# Tuning an antibody Fv against ribosomal protein L21

The target is 50S ribosomal protein L21 from Thermodesulfobium, a component of the large ribosomal subunit. The site spans several largely hydrophobic strands and their neighbouring loops, one of them rich in acidic residues.

Target sequence: MVYVLKIRGKEFLAAPGDKIKVPFIEGLSVGEKFVVENALVFDEEPEIRTSNVETLVEGSGKERTVIAFKYRPKKGYRNKKGNRQKFTLLRVSKI

Starting Fv: VH: EVQLQQSGPELVKPGASVKISCKASGYTITRLYMNWVKQSHGKSLEWIGDIYAKKGKTSYNQKFKARATLTVDKSSSTAYMELRSLTSEDSAVYYCVKRVVSRQGAGIEYVWGTGTTVTVSS VL: DIVMTQSPASLAVSLGQRATISCRASKSVKLGNLYALHWYQQKPGQPPKLLIYLSKFLASGVPVRFSGSGSGTDFTLNIHPVEEEDVATYYCQHYENRRSTFGSGTKLEIK

Backbone model:
Amino acid sequence: MVYVLKIRGKEFLAAPGDKIKVPFIEGLSVGEKFVVENALVFDEEPEIRTSNVETLVEGSGKERTVIAFKYRPKKGYRNKKGNRQKFTLLRVSKI
Amino acid sequence: EVQLQQSGPELVKPGASVKISCKASGYTITRLYMNWVKQSHGKSLEWIGDIYAKKGKTSYNQKFKARATLTVDKSSSTAYMELRSLTSEDSAVYYCVKRVVSRQGAGIEYVWGTGTTVTVSS
Amino acid sequence: DIVMTQSPASLAVSLGQRATISCRASKSVKLGNLYALHWYQQKPGQPPKLLIYLSKFLASGVPVRFSGSGSGTDFTLNIHPVEEEDVATYYCQHYENRRSTFGSGTKLEIK
Repeated sequence: MVYVLKIRGKEFLAAPGDKIKVPFIEGLSVGEKFVVENALVFDEEPEIRTSNVETLVEGSGKERTVIAFKYRPKKGYRNKKGNRQKFTLLRVSKI
Repeated sequence: EVQLQQSGPELVKPGASVKISCKASGYTITRLYMNWVKQSHGKSLEWIGDIYAKKGKTSYNQKFKARATLTVDKSSSTAYMELRSLTSEDSAVYYCVKRVVSRQGAGIEYVWGTGTTVTVSS
Repeated sequence: DIVMTQSPASLAVSLGQRATISCRASKSVKLGNLYALHWYQQKPGQPPKLLIYLSKFLASGVPVRFSGSGSGTDFTLNIHPVEEEDVATYYCQHYENRRSTFGSGTKLEIK
């Protein structure tokens, strides 16, 4: 069984039990349930179905964008903080 | 890994029938949902129909419905396509095609059989 | 029945350039939040091989130089950069509700 999840305008392929890194979702705490609506469900049945898919919030964090590192040559070579994209970690339910 | 092995080439006369086999192998194959596709002269692809063995259900393209019969032998994991009343327009390569869903890495694939060339002699 | 209109019929592209192949459906192929439109590559003497499914997802083992886009009825397969191994015929397909139709194919050649 494989799901196609749409989260924050992006599509993710996930099987039950997978972890996925998605764009940051405000207002979620670790251990909280997050339901993805209208997911596509692919399994051994001929028909491709839609269903709501439950996930569990496992964390959040920030990533550094690579572009911010390469073009900061100043006298004294001080780096500014790079832009960091926030993310949320979701675990897809095994149900 | 799923593999679909088809029967060998067929040379037949107009008006005859042909029955093509497609044997599925792999860890995940316990029930067959199989599609059949015709390809004329390495160009046009036409869907013939599908069969879902678990519920004994078939679906056919109307172009083929009167002449095609899809069956499955679950014990051997083999699907069959029979095409009757052959004409020169039926000379083509015939494929079985199966959707495979990966449990790990969240992948979807469409596995095509090896192909069976049918030649209807004039 | 959905008719898949594919263009161009043939396309010659220099190595390293971009190839763009179009597919238009006679009506919407929407499936949930995605589109039930797939792209295949077929080399001579071989069965078709899945490249892109649901208009945009790469099949396993397909290089990232292949990409799919589009919505509603209009869809595009892009190949950039084009390499010698990409000489093939490309097909779009709609498959939904136990019915399937294919585009007529686009033959890609290297200039």

Binder residues are marked HC (heavy chain) or LC (light chain), and unmarked residues belong to the target. Numbering is sequential along each chain and follows no antibody scheme. Every structure and outcome here is computed, with nothing measured in a laboratory. Each candidate is made from, and compared with, the parent sequence, meaning the best design so far.

## Candidate 1: LC L34R

With LC L34R, the binder's predicted hold on the target is essentially unchanged. In CDR-L1, the leucine lies against V4, E11 and L40. Arginine keeps these contacts and adds a salt bridge to E11, whose benefit may be offset by the cost of partly burying a charge. The parent sequence stays.

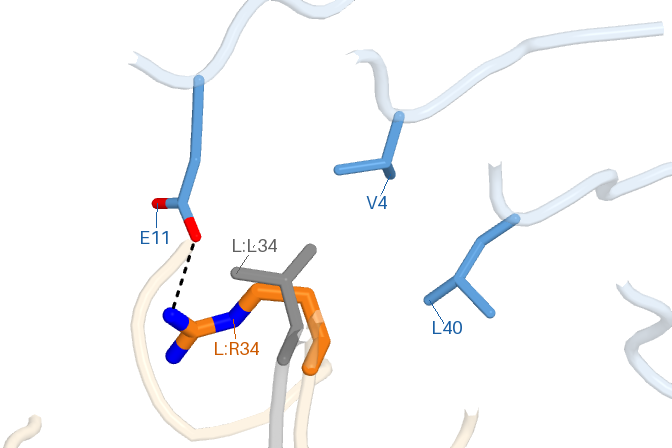
LC L34R, with the old side chain in gray, the new one in orange, and target V4, E11 and L40 in blue. These views use one predicted model apiece and draw its polar contacts as dashes; a bond that most other predictions lack is treated as absent in the text.

## Candidate 2: HC I108W

In a word, the predicted effect of HC I108W is neutral. This CDR-H3 isoleucine rests on F42, and tryptophan reaches I48 as well. The smaller side chain seems to supply enough hydrophobic contact already, and it is retained.

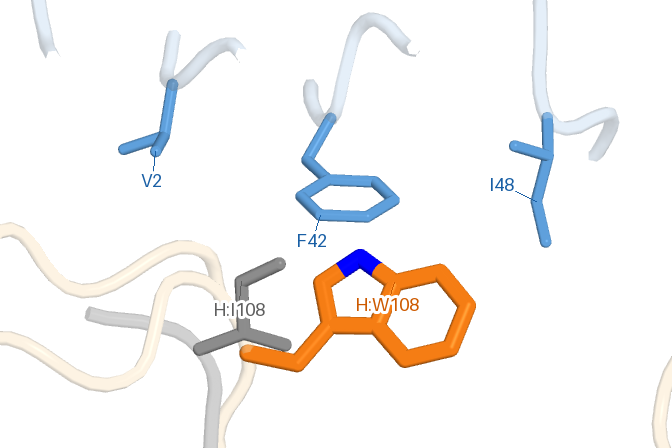
HC I108W beside target V2, F42 and I48.

## Candidate 3: LC N97H

When it comes to LC N97H, modelled binding stays about where it was. The CDR-L3 asparagine only grazes E47, and histidine finds no lasting partner, so little appears to be at stake. The mutation is dropped.

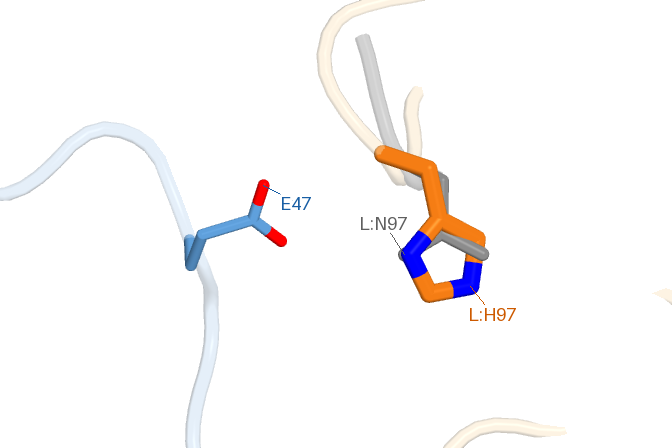
LC N97H near target E47.

## Candidate 4: LC K56F

The LC K56F variant's computed affinity seems much the same as that of the parent sequence. In CDR-L2, lysine both leans on E11 and forms a salt bridge with it, whereas phenylalanine keeps only the packing. Surface salt bridges often yield little because water competes for both charges, which may apply here. Lysine stays.

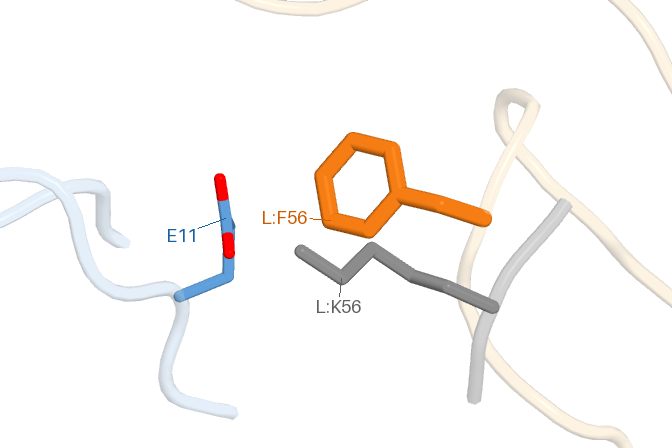
LC K56F beside target E11.

## Candidate 5: HC R31N/R103Q and LC N33S

The binder bearing HC R31N/R103Q and LC N33S is predicted to engage the target more tightly than the parent sequence does. In CDR-H1, HC N31 brushes E44, where arginine had no stable contact. In CDR-H3, HC Q103 settles against A15, which arginine only skimmed. In CDR-L1, LC S33 meets K6 as asparagine did.

The closer fit at A15 may help, but mutations made together cannot be credited separately. All three enter the parent sequence.

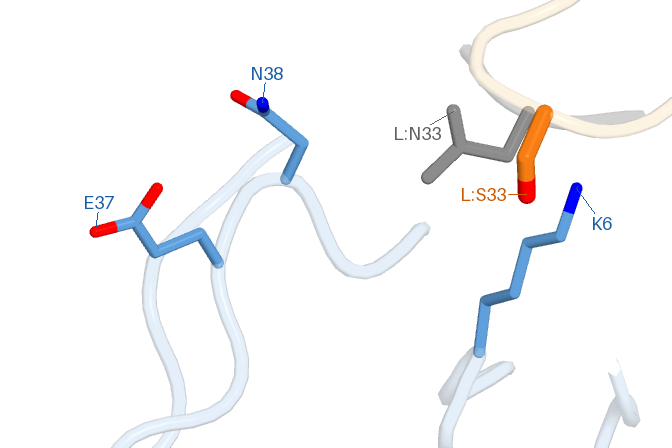
LC N33S with target K6, E37 and N38.

## Candidate 6: HC Y52N

Relative to the parent sequence, HC Y52N weakens the predicted association. The CDR-H2 tyrosine hydrogen-bonds to E45 and lies against E45 and P46. Asparagine is probably too short to reach, as it makes no persistent contact, and the nearby salt bridge from HC K54 to E45 also disappears. Tyrosine is kept.

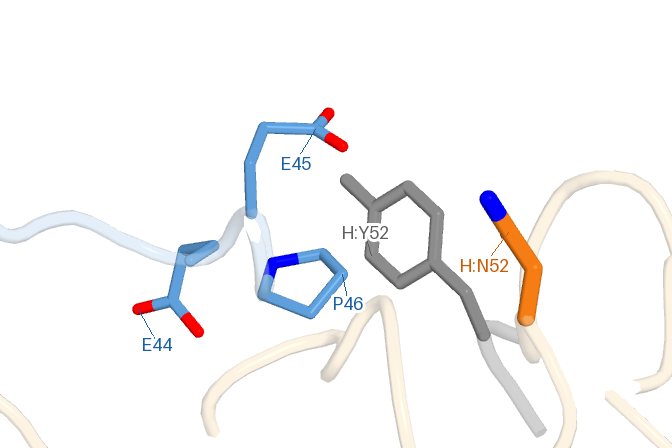
HC Y52N with target E44, E45 and P46.

## Candidate 7: HC Y33K

With HC Y33K, the modelled hold on the target loosens. Both side chains contact P46 from CDR-H1, so the contacts alone do not explain the drop. Aromatic rings generally sit well against proline, and lysine may give up that fit while gaining no salt bridge to the acidic loop. The parent sequence stands.

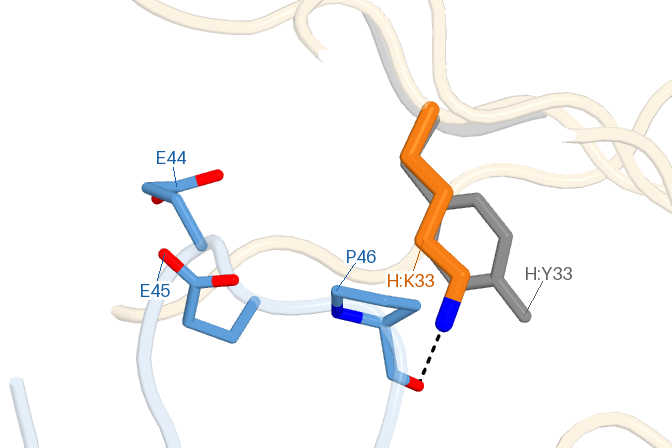
HC Y33K with target E44, E45 and P46.

## Candidate 8: LC F57L

Summed up in a word, predicted binding with LC F57L is better. This CDR-L2 position trades contact with L13 for contact with E11. Elsewhere, HC Y52 now reaches E44, while HC R99 meets F42 and hydrogen-bonds to the P46 backbone. In exchange, HC K54 loses its E45 salt bridge, HC V101 leaves D43, and LC L34 leaves V4.

Such widespread changes suggest that the smaller side chain lets the Fv settle differently. The mutation is carried forward.

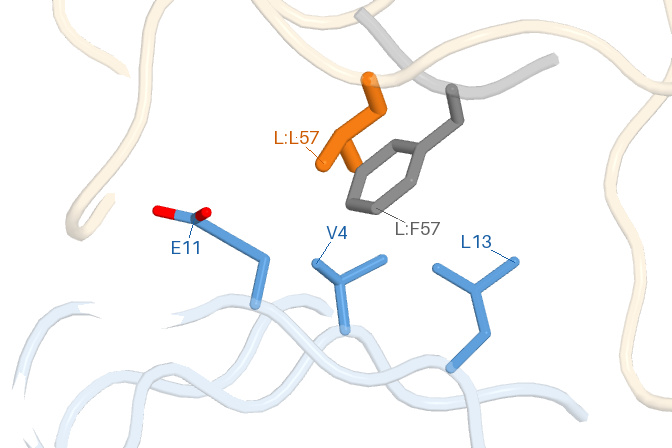
LC F57L with target V4, E11 and L13.

## Candidate 9: LC S33F

As for LC S33F, computed binding improves. Serine contacts only K6, while phenylalanine stretches along V4, L5 and K6. Covering this largely nonpolar stretch of strand plausibly outweighs the accompanying losses: LC L31 and LC L54 part from L40, and LC L34 from E11. This candidate becomes the parent sequence.

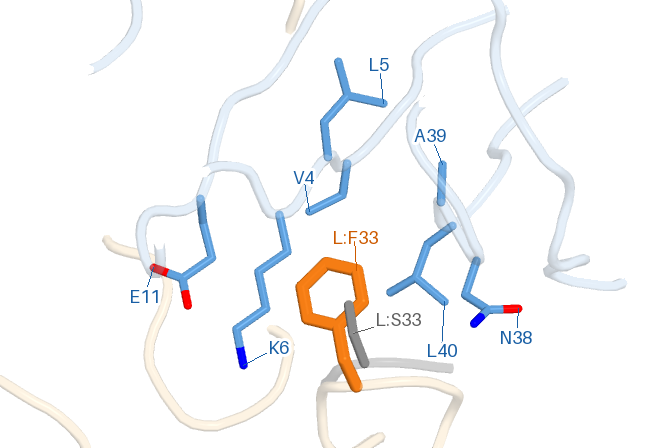
LC S33F among target residues including V4, L5, K6 and L40.

## Candidate 10: HC Q103L/A106L and LC F33S

The predicted affinity of the variant with HC Q103L/A106L and LC F33S is far lower than that of the parent sequence. In CDR-H3, HC L103 scarcely reaches A15, where glutamine sat closely. HC L106 loses alanine's contacts with V2, L13 and A14, perhaps because leucine does not fit, and HC I108 leaves V2.

LC S33 gives up the ring's coverage of V4 to K6 and merely grazes K6 and N38. LC L34 regains E11 and LC L54 regains L40, without making up the difference. Undoing the previous mutation probably explains part of the loss, but the HC mutations' shares are unknown. None is kept.

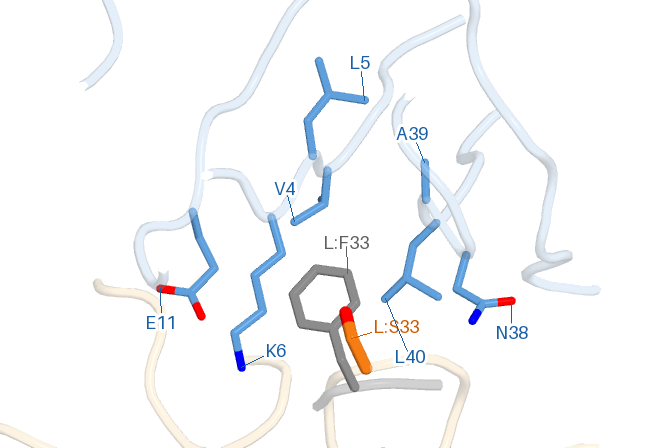
LC F33S among target residues including V4, L5, K6 and N38.

## Candidate 11: HC G107T

The binder bearing HC G107T is expected to engage the target more tightly than the parent sequence does. Glycine and threonine both make only glancing contact with V2 and L13, so the contacts offer no explanation. Threonine restricts the backbone more than glycine and may steady CDR-H3. It is carried forward.

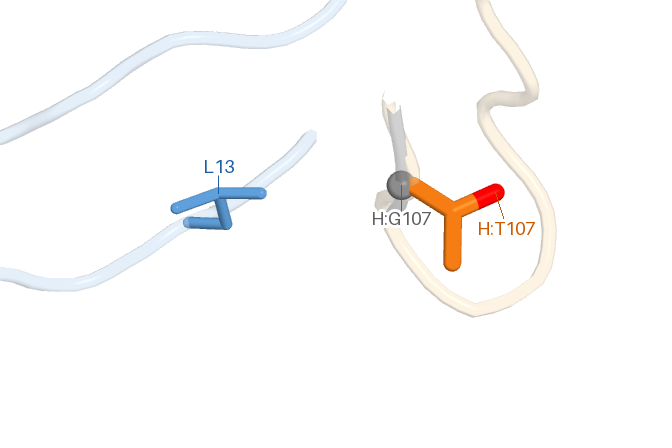
HC G107T near target L13.

## Candidate 12: HC I108V

Compared with the parent sequence, HC I108V leaves the modelled association about the same. Valine preserves isoleucine's contacts with V2 and F42. Meanwhile, LC F33 shifts from L5 to L40, and LC Y53 picks up F42. Together with the tryptophan result, this suggests that hydrophobic side chains of various sizes serve here. Isoleucine stays.

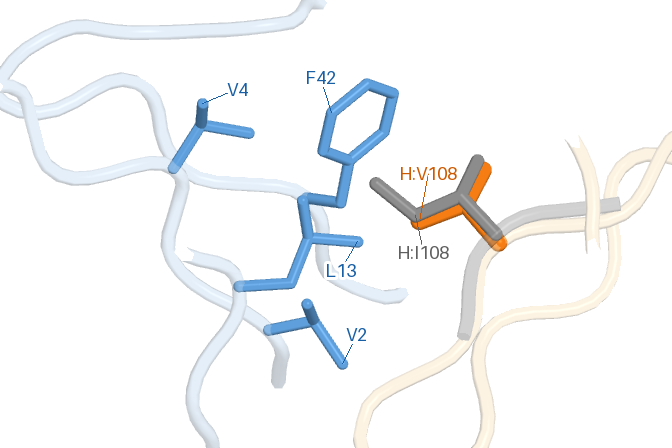
HC I108V with target V2, V4, L13 and F42.

## Candidate 13: LC L34R

With LC L34R in the current parent sequence, the predicted hold loosens. Arginine keeps leucine's L40 contact and again forms a salt bridge with E11, but now LC K56 loses both its packing and its bridge there. LC F33 also leaves L5 and gains E11 and L40.

This mutation was neutral in candidate 1, as was losing the LC K56 bridge in candidate 4. The altered surroundings, which now include the bulky LC F33, may accommodate arginine less easily. Leucine is retained.

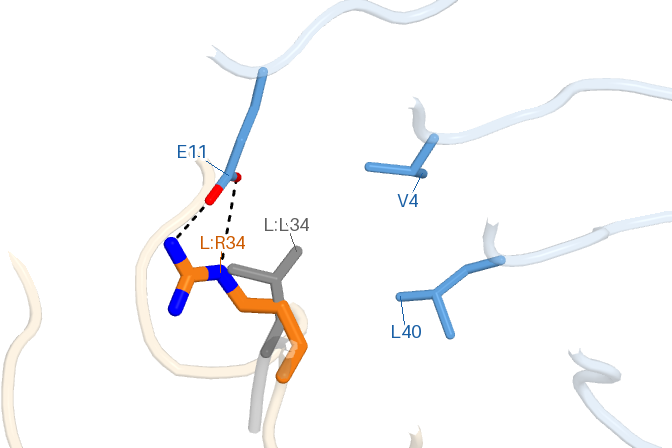
LC L34R with target V4, E11 and L40.

## Candidate 14: HC Q103P

The one-word prediction for HC Q103P is neutral. Glutamine rests against M1 and A15, whereas proline only skims M1, V2 and A15. Close packing at this CDR-H3 position therefore looks dispensable. The parent sequence is unchanged.

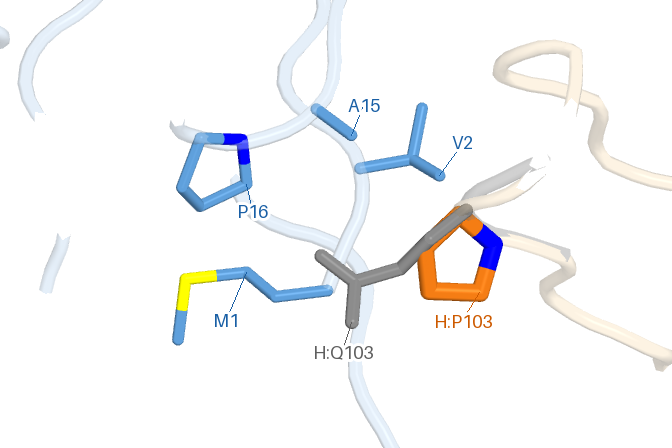
HC Q103P with target M1, V2, A15 and P16.

## Candidate 15: LC L31Q

Turning to LC L31Q, computed binding stays roughly level. In CDR-L1, glutamine keeps leucine's contact with I48 and adds a hydrogen bond to its backbone, while LC F33 moves from L5 to L40. The new bond may simply replace one to water. The mutation is not adopted.

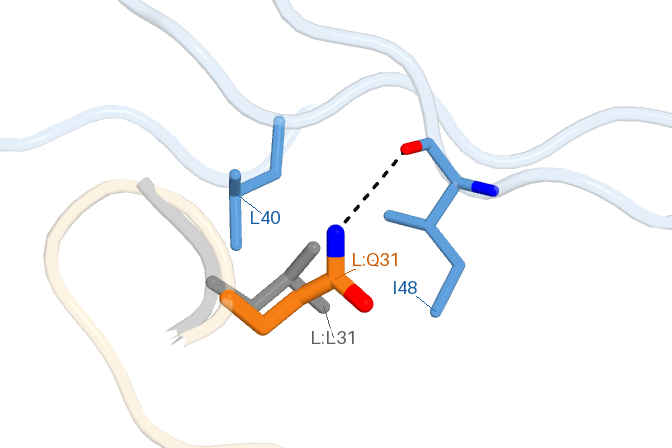
LC L31Q with target L40 and I48.

## What the predictions favor

The best design is candidate 11, whose predicted binding is far better than that of the starting Fv. It carries HC R31N/R103Q/G107T and LC N33F/F57L, and its interface is modelled with confidence.

Final Fv: VH: EVQLQQSGPELVKPGASVKISCKASGYTITNLYMNWVKQSHGKSLEWIGDIYAKKGKTSYNQKFKARATLTVDKSSSTAYMELRSLTSEDSAVYYCVKRVVSQQGATIEYVWGTGTTVTVSS VL: DIVMTQSPASLAVSLGQRATISCRASKSVKLGFLYALHWYQQKPGQPPKLLIYLSKLLASGVPVRFSGSGSGTDFTLNIHPVEEEDVATYYCQHYENRRSTFGSGTKLEIK

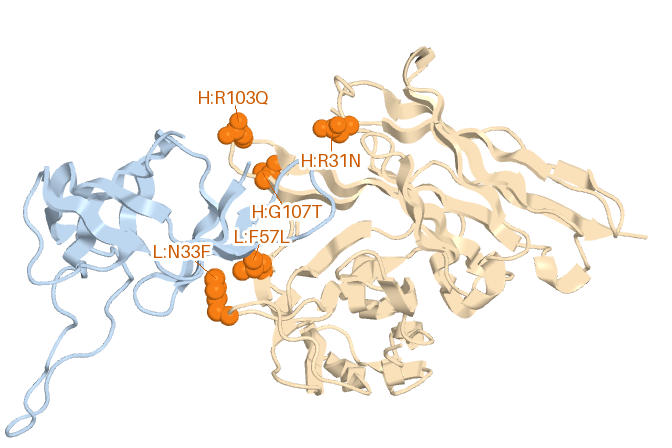
The final complex, with the target in pale blue, the binder in pale orange, and side chains that differ from the start as orange spheres.

At the acidic loop, the predictions favor tyrosines: HC Y33 against P46, and HC Y52 against E45 and P46. HC K54 adds a salt bridge, HC R99 bonds to the loop's backbone, and HC V101 covers M1, V2, F42 and D43, although these three are never varied.

Across the strands, they favor phenylalanine at LC 33 over V4 to K6, leucine at LC 34 against L40, and leucine in place of phenylalanine at LC 57. In CDR-H3, they prefer threonine to glycine at HC 107 and accept small or large hydrophobic residues at HC 108 against F42. Alanine is the cautious choice at HC 106, though that position is never changed alone.

The changes to avoid are a short polar residue at HC 52, lysine at HC 33, serine at LC 33, and arginine at LC 34 in the final setting. The added salt bridge to E11 and the added hydrogen bond to I48 bring no predicted gain, which suggests that this site rewards a well-fitting shape more than extra polar contacts.